Mutating a minibinder against an Aspergillus serine/threonine phosphatase

The surface that this binder covered on its target, a protein-serine/threonine phosphatase from Aspergillus, was made mostly of loops, with some helical residues and a little strand. It mixed charged and polar groups with exposed hydrophobic side chains. The 66-residue minibinder met this surface mainly through its first helix, with a smaller contribution from its second.

Target sequence, possibly a single domain of the enzyme: MGPLSSSTSDDKLTLKDAGGNSALGSRPSQQDQYTILLPAQNPFKTEKTLLFLGVYDGHVTSDVALHAKHHLHRLILESPDIQSGNYEKAIEDAVQKEDKLLLDQFNAGNEVFGKSGSTFCVCLVNLTDGVLVVGNLGDSHVLLAEHYPKGWEVNRVTKAHKPGSEAERERIKEAGGVVNRELGSPRIGALNMSRALGDLQYKAPLINAEEPFSLEQEIAGFNPDKEQGNLLSNRPDISRIELKEDRKYIIILTTDGVTDEMEDRRILDRVVAHWNYGTQAEGVAGKITTEATGGPMSDNATCVCAFIYGRQHDSS

Starting binder sequence: RSRRDRDRDRERDRRRLREFDRERDYLYDLAGFVTLDDGPNSPALQRIRAALDRNDDEHRRFERSR

Backbone model:
């Protein structure tokens, strides 16, 4: 985009700022990752002004979260479905490709992807047409705030994929798995989430292997006498939301290190307060992760926020 | 027996329950890492399994007592 086109843009929305932060908390290592790809940083040709935001909550090791941080946005944005505006399909296909890449590396000898995994939340924002598409796999979250005359309203636009939810339990049962509900949060094997990238030991074909049997597979309902499906799913939930040119929005992505400590309204109120004070988005994200990790036994915490104003936000 | 006493007791209980879950999450995560690093029969993994058992036993006792 040349200098002349920037002054005559027909984009419905303007990105005011975007930024992120990850805090270690009380954990010995950082397994959270995030990606912000500004429209000017998109290496793929498109007519639309596209913003990408992603958070990744890794477990066991950081390897899957790091792989996704570097690859998932490219797999999405290179899709031919980007040109037709079918962002849902671009995300669905990219997620399948990402897990296939992890499996290829596992088969080539990188065993870490058998036991390591990551959740994600991603946002693809078409600033030209006013479209937000949200992809969720696991228990990270996206909050969408909209400004009204009475103040900011916030909605959590994602639902965590937990083994204990009715739909997840039924899917796991149909795949031949077991949800352990005896104590605390329900689990599949060692995991308290029901969908993730990686964790290939819980997925076909490895869940049906004749060789090494892990404790995690056994607890998850491994059965050598029958064919099993994916006990842990790599199918994201995807939502499409219209963003109007006469409104102001804040998109907030978090890992559960934030939302386990702070209610959604509190997160929004803090974000708005720091933003109104003049703090840049990266600093706002840092204030959130600092608050979320202020107590003992805190998890890794990640926050990404984007401030997006409709072109006509002050005419309504 | 007052409303304030019952509210404080419930908040204390919720925090303790979250602590059991966080410790369990951490120990499972660590067990996965140790298994990758040292294999499934390592002494470190045995200690982690013992710690998981202790945390679970404490959690069960807590549930029965409240």
């Amino acid at each position: 985009m040349g200098p002349l086109s920037s002054s005559t843009s027909d984009d419905k929305l303007t990105l005011k700022d975007a930024g992120g932060n990850s805090a270690l908390g009380s954990r010995p290592s950082q397994q959270d990752q995030y990606t912000i790809l500004l429209p000017a940083q998109n290496p793929f040709k498109t007519e639309k002004t596209l913003l990408f935001l992603g958070v990744y909550d890794g477990h066991v090791t950081s390897d899957v979260a790091l792989h996704a941080k570097h690859h998932l946005h490219r797999l999405i944005l290179e899709s031919p479905d980007i040109q037709s505006g079918n962002y849902e399909k671009a995300i669905e296909d990219a997620v399948q490709k990402e897990d296939k890449l992890l499996l290829d590396q596992f088969n080539a000898g990188n065993e870490v992807f058998g036991k390591s995994g990551s959740t994600f939340c991603v946002c693809l924002v078409n600033l030209t047409d006013g479209v937000l598409v949200v992809g969720n796999l696991g228990d990270s979250h996206v909050l969408l705030a909209e400004h009204y005359p009475k103040g900011w309203e916030v909605n959590r636009v994602t639902k965590a994929h937990k083994p204990g939810s009715e739909a997840e339990r039924e899917r796991i049962k149909e795949a031949g798995g077991v949800v352990n509900r005896e104590l605390g949060s329900p689990r599949i094997g060692a995991l308290n989430m029901s969908r993730a990238l990686g964790d290939l030991q819980y997925k076909a074909p490895l869940i049906n292997a004749e060789e090494p049997f892990s404790l995690e597979q056994e607890i998850a309902g491994f059965n050598p006498d029958k064919e099993q499906g994916n006990l842990l799913s790599n199918r994201p939930d995807i939502s499409r939301i219209e963003l109007k040119e006469d409104r102001k929005y804040i998109i907030i992505l978090t890992t559960d290190g934030v939302t386990d400590e702070m209610e959604d309204r509190r997160i929004l109120d803090r974000v708005v307060a720091h933003w109104n004070y003049g703090t840049q988005a990266e600093g706002v994200a840092g204030k959130i992760t600092t608050e979320a990790t202020g107590g003992p036994m805190s998890d890794n915490a990640t926050c990404v926020c984007a401030f997006i104003y409709g072109r006509q936000h002050d005419s309504s | 027996r007052s409303r304030r006493d019952r509210d404080r007791d419930r908040e204390r209980d919720r925090r303790r329950l979250r602590e059991f879950d966080r410790e369990r999450d951490y120990l499972y995560d660590l067990a996965g890492f140790v298994t990758l690093d040292d294999g499934p029969n390592s002494p470190a993994l045995q200690r982690i399994r013992a710690a998981l058992d202790r945390n679970d036993d404490e959690h069960r006792r807590f549930e029965r007592s409240r």

All structures and effects on binding described here were a model's predictions, presumably reasonable but never measured. Each mutant was made from the parent sequence, meaning the best design up to that point, and was compared with it.

The predicted binding call for G32→D, in the binder's first helix, was a large loss. The glycine had only grazed the target's V60, K115 and E216, and with aspartate in its place the binder could not be positioned reliably. Glycine has no side chain and lets a helix approach a surface closely, so aspartate may have crowded this spot or brought its negative charge too near E216. The parent sequence kept its glycine.

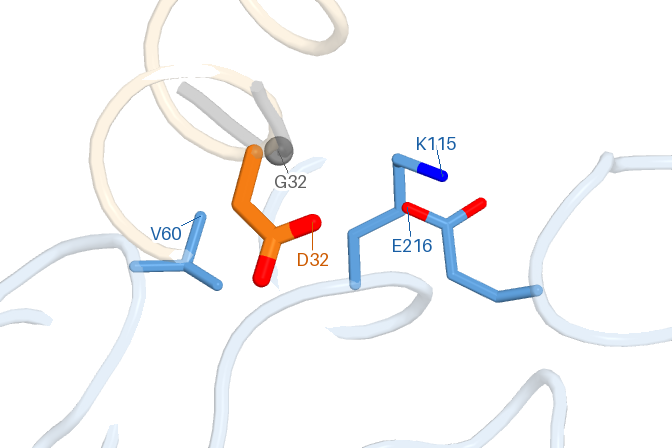
G32→D overlaid on the parent's pose near target V60, K115 and E216, with the old residue in gray, the new one in orange and the target's residues in blue. Each close-up shows one of several predicted models, with close polar atoms joined by dashes; the text counts only contacts that most of the models share.

Where D56→N was made in the second helix, the binder's predicted affinity climbed. Both aspartate and asparagine rested against the target's L183, so the contacts alone did not explain the gain. The two side chains are nearly the same size, and a neutral amide may be cheaper to shield from water beside a leucine than a charged carboxylate. This mutant became the parent sequence.

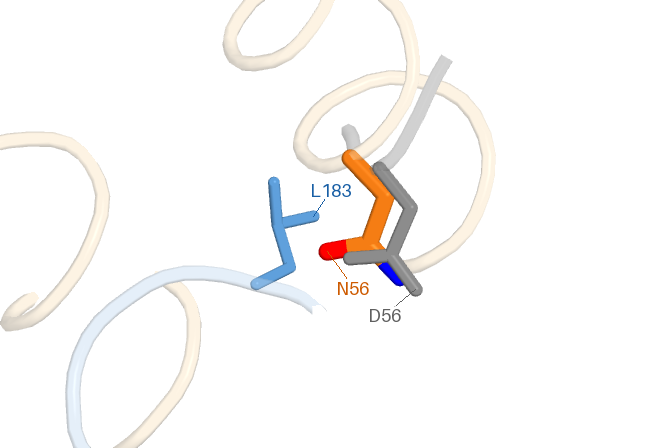
D56→N beside the target's L183.

Modelled binding strength for the Y28→S mutant seemed far lower than for the parent sequence. From the first helix, the tyrosine had lain against the target's R187 and A190, whereas the serine mutant had no convincing bound arrangement. An aromatic ring offers a broad face to arginine and alanine, and serine was probably too small to cover them. Tyrosine was retained.

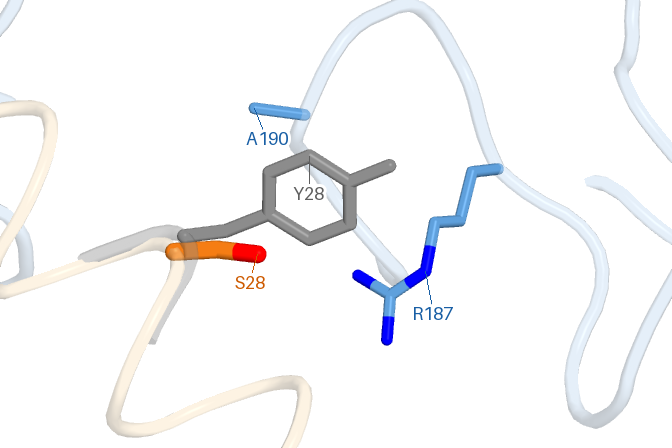
Y28→S overlaid on the parent's pose, with target R187 and A190.

Under R49→Q, in the second helix, the interface was expected to become neither stronger nor weaker. The arginine had only brushed the target's L215, and glutamine found no lasting partner. Elsewhere, the binder's D29 exchanged its hydrogen bond to the backbone of target V60 for a packing contact with that residue. The arginine apparently offered little advantage over glutamine in this parent, and the mutation was not carried forward.

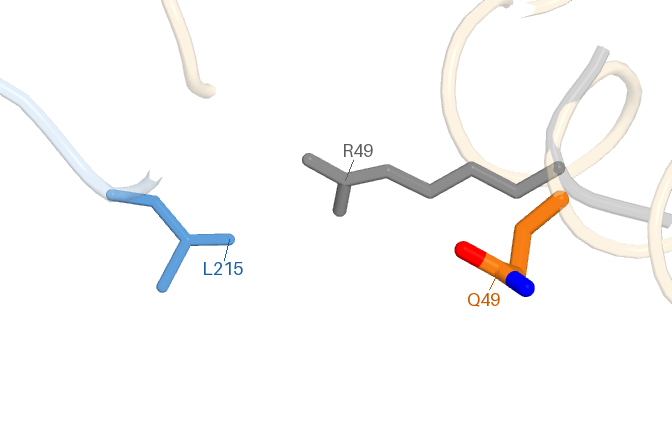
R49→Q near the target's L215.

Within the binder, the N56→R mutation sharply decreased predicted affinity for the target. Asparagine had sat against the target's L183, and the arginine mutant could not be docked with confidence. Of the three residues tried at this second-helix position, the small neutral one fared best. That suggested that charge of either sign was unwelcome beside the leucine, and arginine's length may have added crowding. Asparagine stayed.

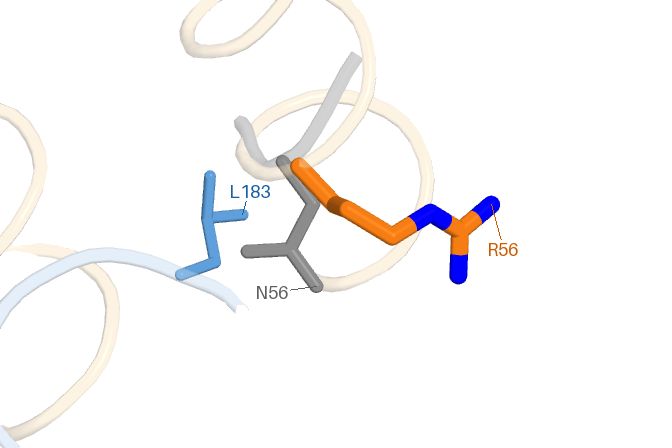
N56→R overlaid on the parent's pose, with target L183.

The computed call for R24→Q, in the first helix, was essentially no change in binding. Arginine had leaned on the target's L183 and R187, which put two positive charges close together. Glutamine stayed against R187 and formed a hydrogen bond with it, but gave up the packing on L183. Better electrostatics and poorer packing may have cancelled, and the parent sequence kept R24.

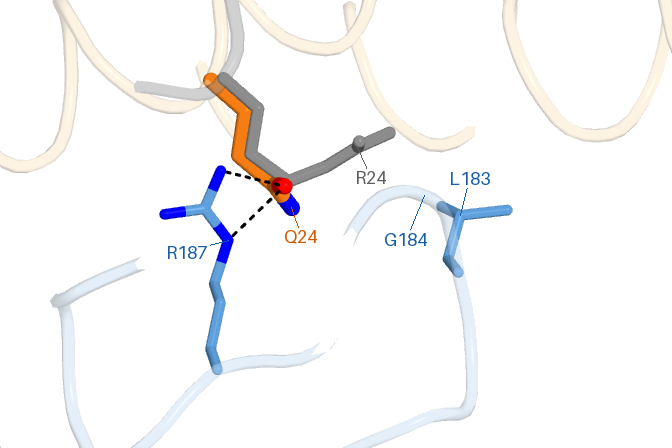
R24→Q among the target's L183, G184 and R187.

Where R22→I was made in the first helix, modelled affinity fell steeply. The arginine had formed a salt bridge with the target's E261, and had both touched target M297 and hydrogen-bonded to its backbone. No dependable complex emerged with isoleucine. Its shorter, branched side chain cannot form hydrogen bonds, which likely left those polar groups without a partner. The mutation was dropped.

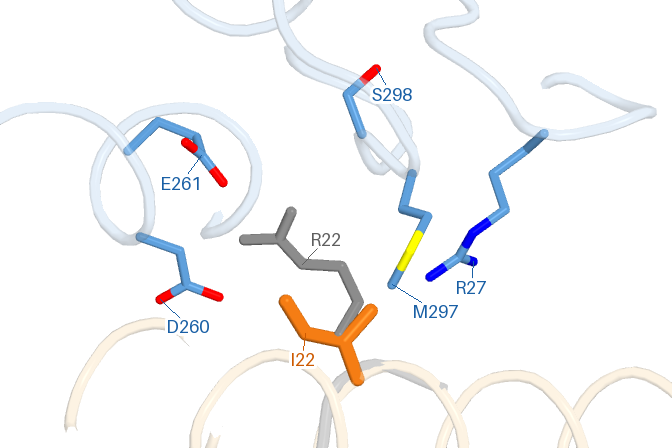
R22→I overlaid on the parent's pose, with target R27, D260, E261, M297 and S298.

Under T35→I, also in the first helix, the interface was predicted to become stronger. Threonine and isoleucine both lay against the target's K115. Isoleucine keeps threonine's branched shape but replaces the hydroxyl with more hydrocarbon, which plausibly suited the long nonpolar stem of the lysine. A charged target residue can still offer a hydrophobic surface. I35 joined N56 in the parent sequence.

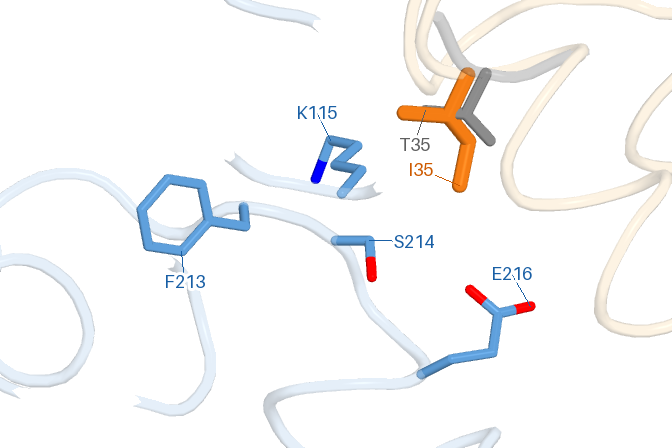
T35→I with the target's K115, F213, S214 and E216.

Within the binder's first helix, D25→P greatly decreased the expected affinity. Aspartate had made a salt bridge with the target's R187 and a hydrogen bond with its N192, and the proline mutant found no credible seat on the target. Proline can make neither side-chain interaction, and it also lacks the backbone NH that a helix uses to hold its shape. Either defect could have been responsible. D25 remained.

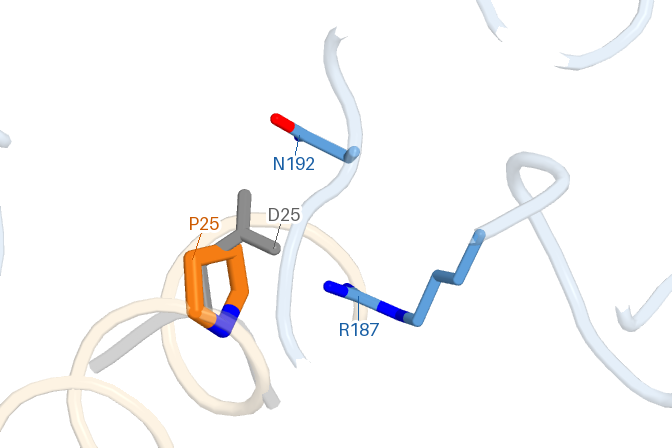
D25→P overlaid on the parent's pose, with target R187 and N192.

For E23→Q, the predicted binding call was no appreciable change. Glutamate and glutamine alike made only glancing contact with the target's M297. This first-helix position seemed to lie at the rim of the interface, where its charge mattered little. The parent sequence was left as it was.

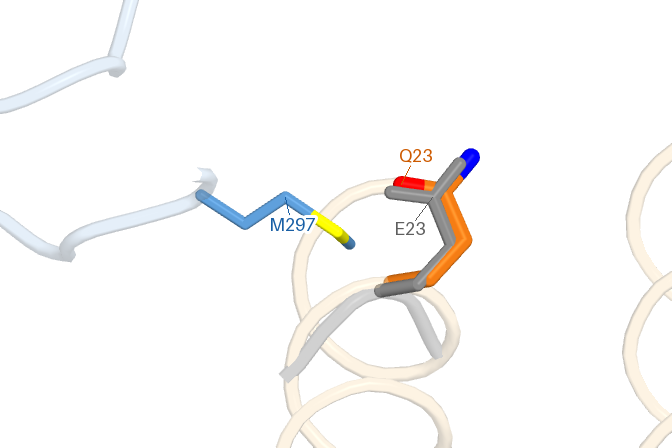
E23→Q near the target's M297.

Where R49→L was made, the binder's computed affinity dropped a long way. In the current parent, which now carried I35, this second-helix arginine formed a salt bridge with the target's E216. The leucine mutant could not be placed with any certainty. Losing the bridge may have contributed, but glutamine had been tolerated in an earlier parent that lacked it, so positive charge was not always needed. A reading that fit both mutants was that the site preferred a polar side chain to a hydrophobic one. Arginine was kept.

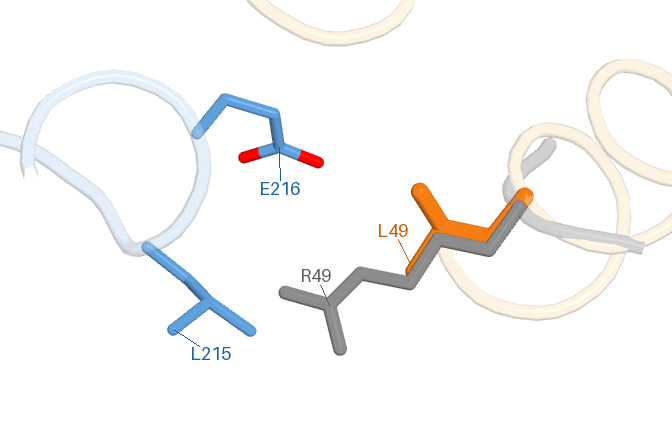
R49→L overlaid on the parent's pose, with target L215 and E216.

Predicted binding strength for the H59→Q mutant, altered in the binder's second helix, seemed level with the parent sequence. Glutamine rested on the target's L183 just as histidine had. The contact apparently did not require a ring, since another polar side chain of similar reach could supply it. The mutation was not adopted.

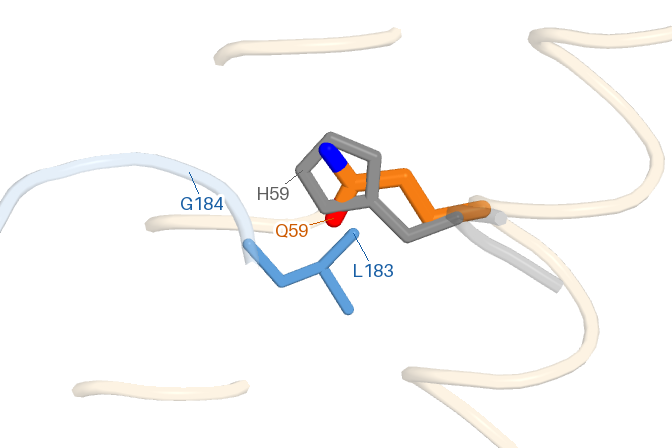
The binder's H59→Q beside the target's L183 and G184.

Under R22→Y, the modelled interface stayed about as strong as before. The salt bridge with target E261 disappeared, but tyrosine preserved the hydrogen bond to the backbone of target M297. It added hydrogen bonds to the target's R27 and the backbone of S298, and nestled against all three residues. Meanwhile, the binder's D29 stopped packing against the target's H59. Set beside the isoleucine mutant, this suggested that position 22 needed reach and hydrogen bonding more than charge itself. The parent sequence kept arginine.

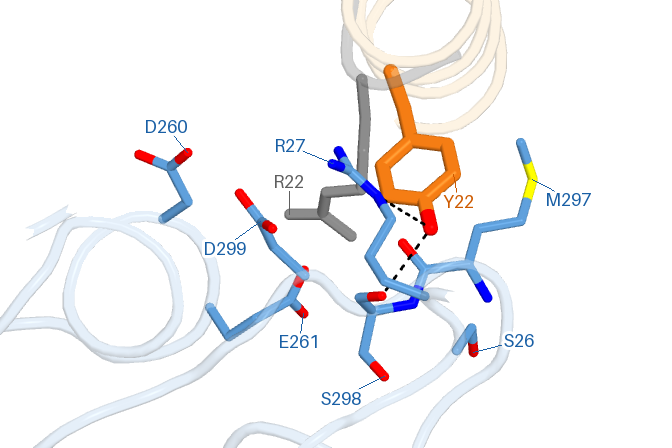
R22→Y with target residues including R27, E261, M297 and S298.

Within the binder, R12→D did not noticeably alter predicted affinity. Neither residue, early in the first helix, made a persistent contact with the target, which probably explained why even a charge reversal was tolerated. The binder's D29 gained a hydrogen bond to the target's Q31, without evident benefit. R12 stayed.

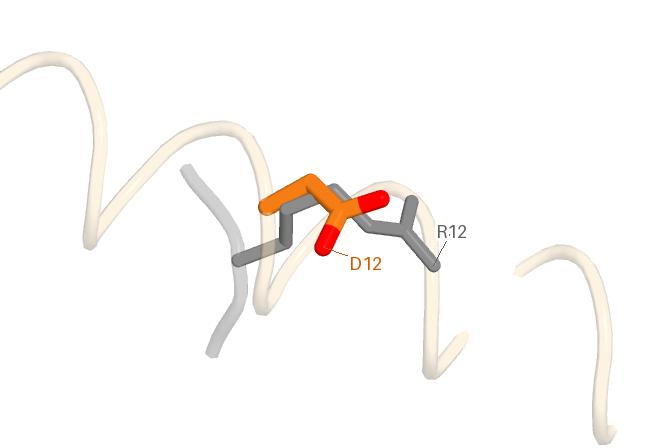
R12→D, with no target residue close enough to be drawn.

The modelled binding call for D21→I was a heavy loss. This first-helix aspartate had hydrogen-bonded to both the side chain and the backbone of the target's S185, and with isoleucine no trustworthy binding mode was found. A carboxylate can accept hydrogen bonds from a hydroxyl and a backbone NH at once, a grip on the loop that a hydrocarbon presumably could not replace. Aspartate was retained.

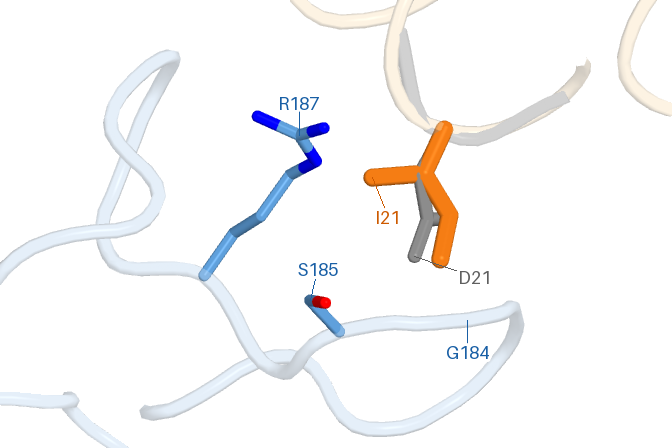
D21→I overlaid on the parent's pose, with target G184, S185 and R187.

Where R18→L was made in the first helix, predicted affinity rose. Arginine had hydrogen-bonded to the backbone of the target's D260, whereas leucine packed against that residue. One helical turn away, the binder's R22 gained a packing contact with target E261. A snugger fit with a less flexible side chain may have outweighed the lost hydrogen bond, particularly if water competed for that bond. L18 was carried into the parent sequence.

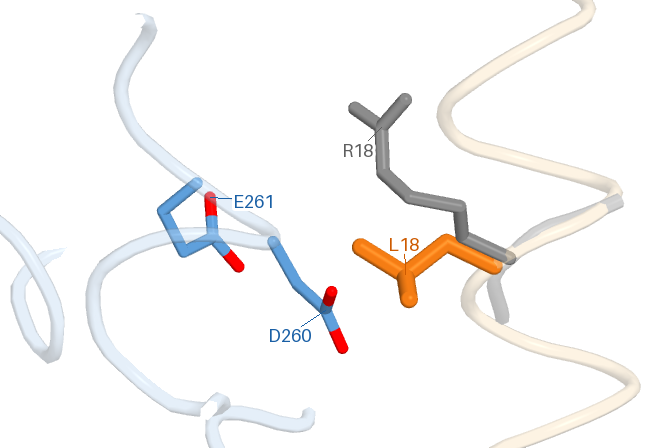
R18→L beside the target's D260 and E261.

The best design overall was R18→L/T35→I/D56→N. It was predicted to bind far better than the starting design, and its interface was modelled with confidence. In that complex, the binder's I35 touched the target's L215 as well as K115, and the binder's R15 joined R22 in forming a salt bridge with target E261.

Final binder sequence: RSRRDRDRDRERDRRRLLEFDRERDYLYDLAGFVILDDGPNSPALQRIRAALDRNNDEHRRFERSR

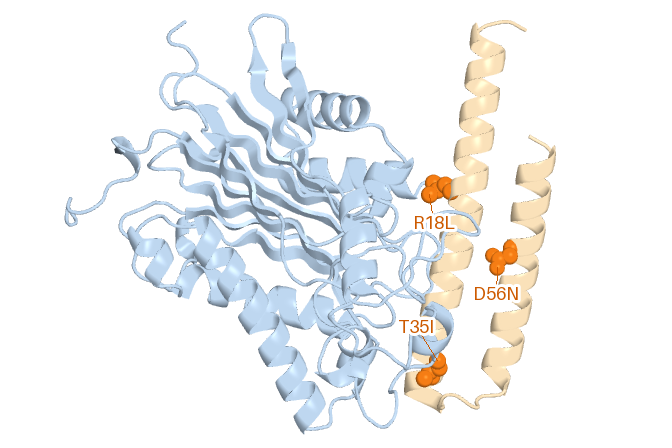
The whole final complex, with the target in pale blue, the binder in pale orange and the side chains that differ from the start as orange spheres.

For this target, the predictions favored a first helix with a mostly polar center. That meant aspartate at binder position 21 for the target's S185, aspartate at 25 for its R187 and N192, and tyrosine at 28 to cover its R187 and A190. Binder position 22 did best with a long hydrogen-bonding side chain, arginine or tyrosine, that reached the backbone of target M297, and position 32 favored glycine over aspartate. The binder's Y26, D29 and L36 also lined the interface but were never varied.

Around that center, the predictions favored leucine at binder position 18 against target D260, isoleucine at 35 against target K115, and small, neutral asparagine at 56 against target L183, with a polar residue at 49. Binder positions 12, 23, 24 and 59 tolerated the one substitution tried at each. The changes to avoid were a purely hydrocarbon side chain at 21, 22 or 49, proline at 25, a small residue at 28, an acidic one at 32 and a long, charged one at 56.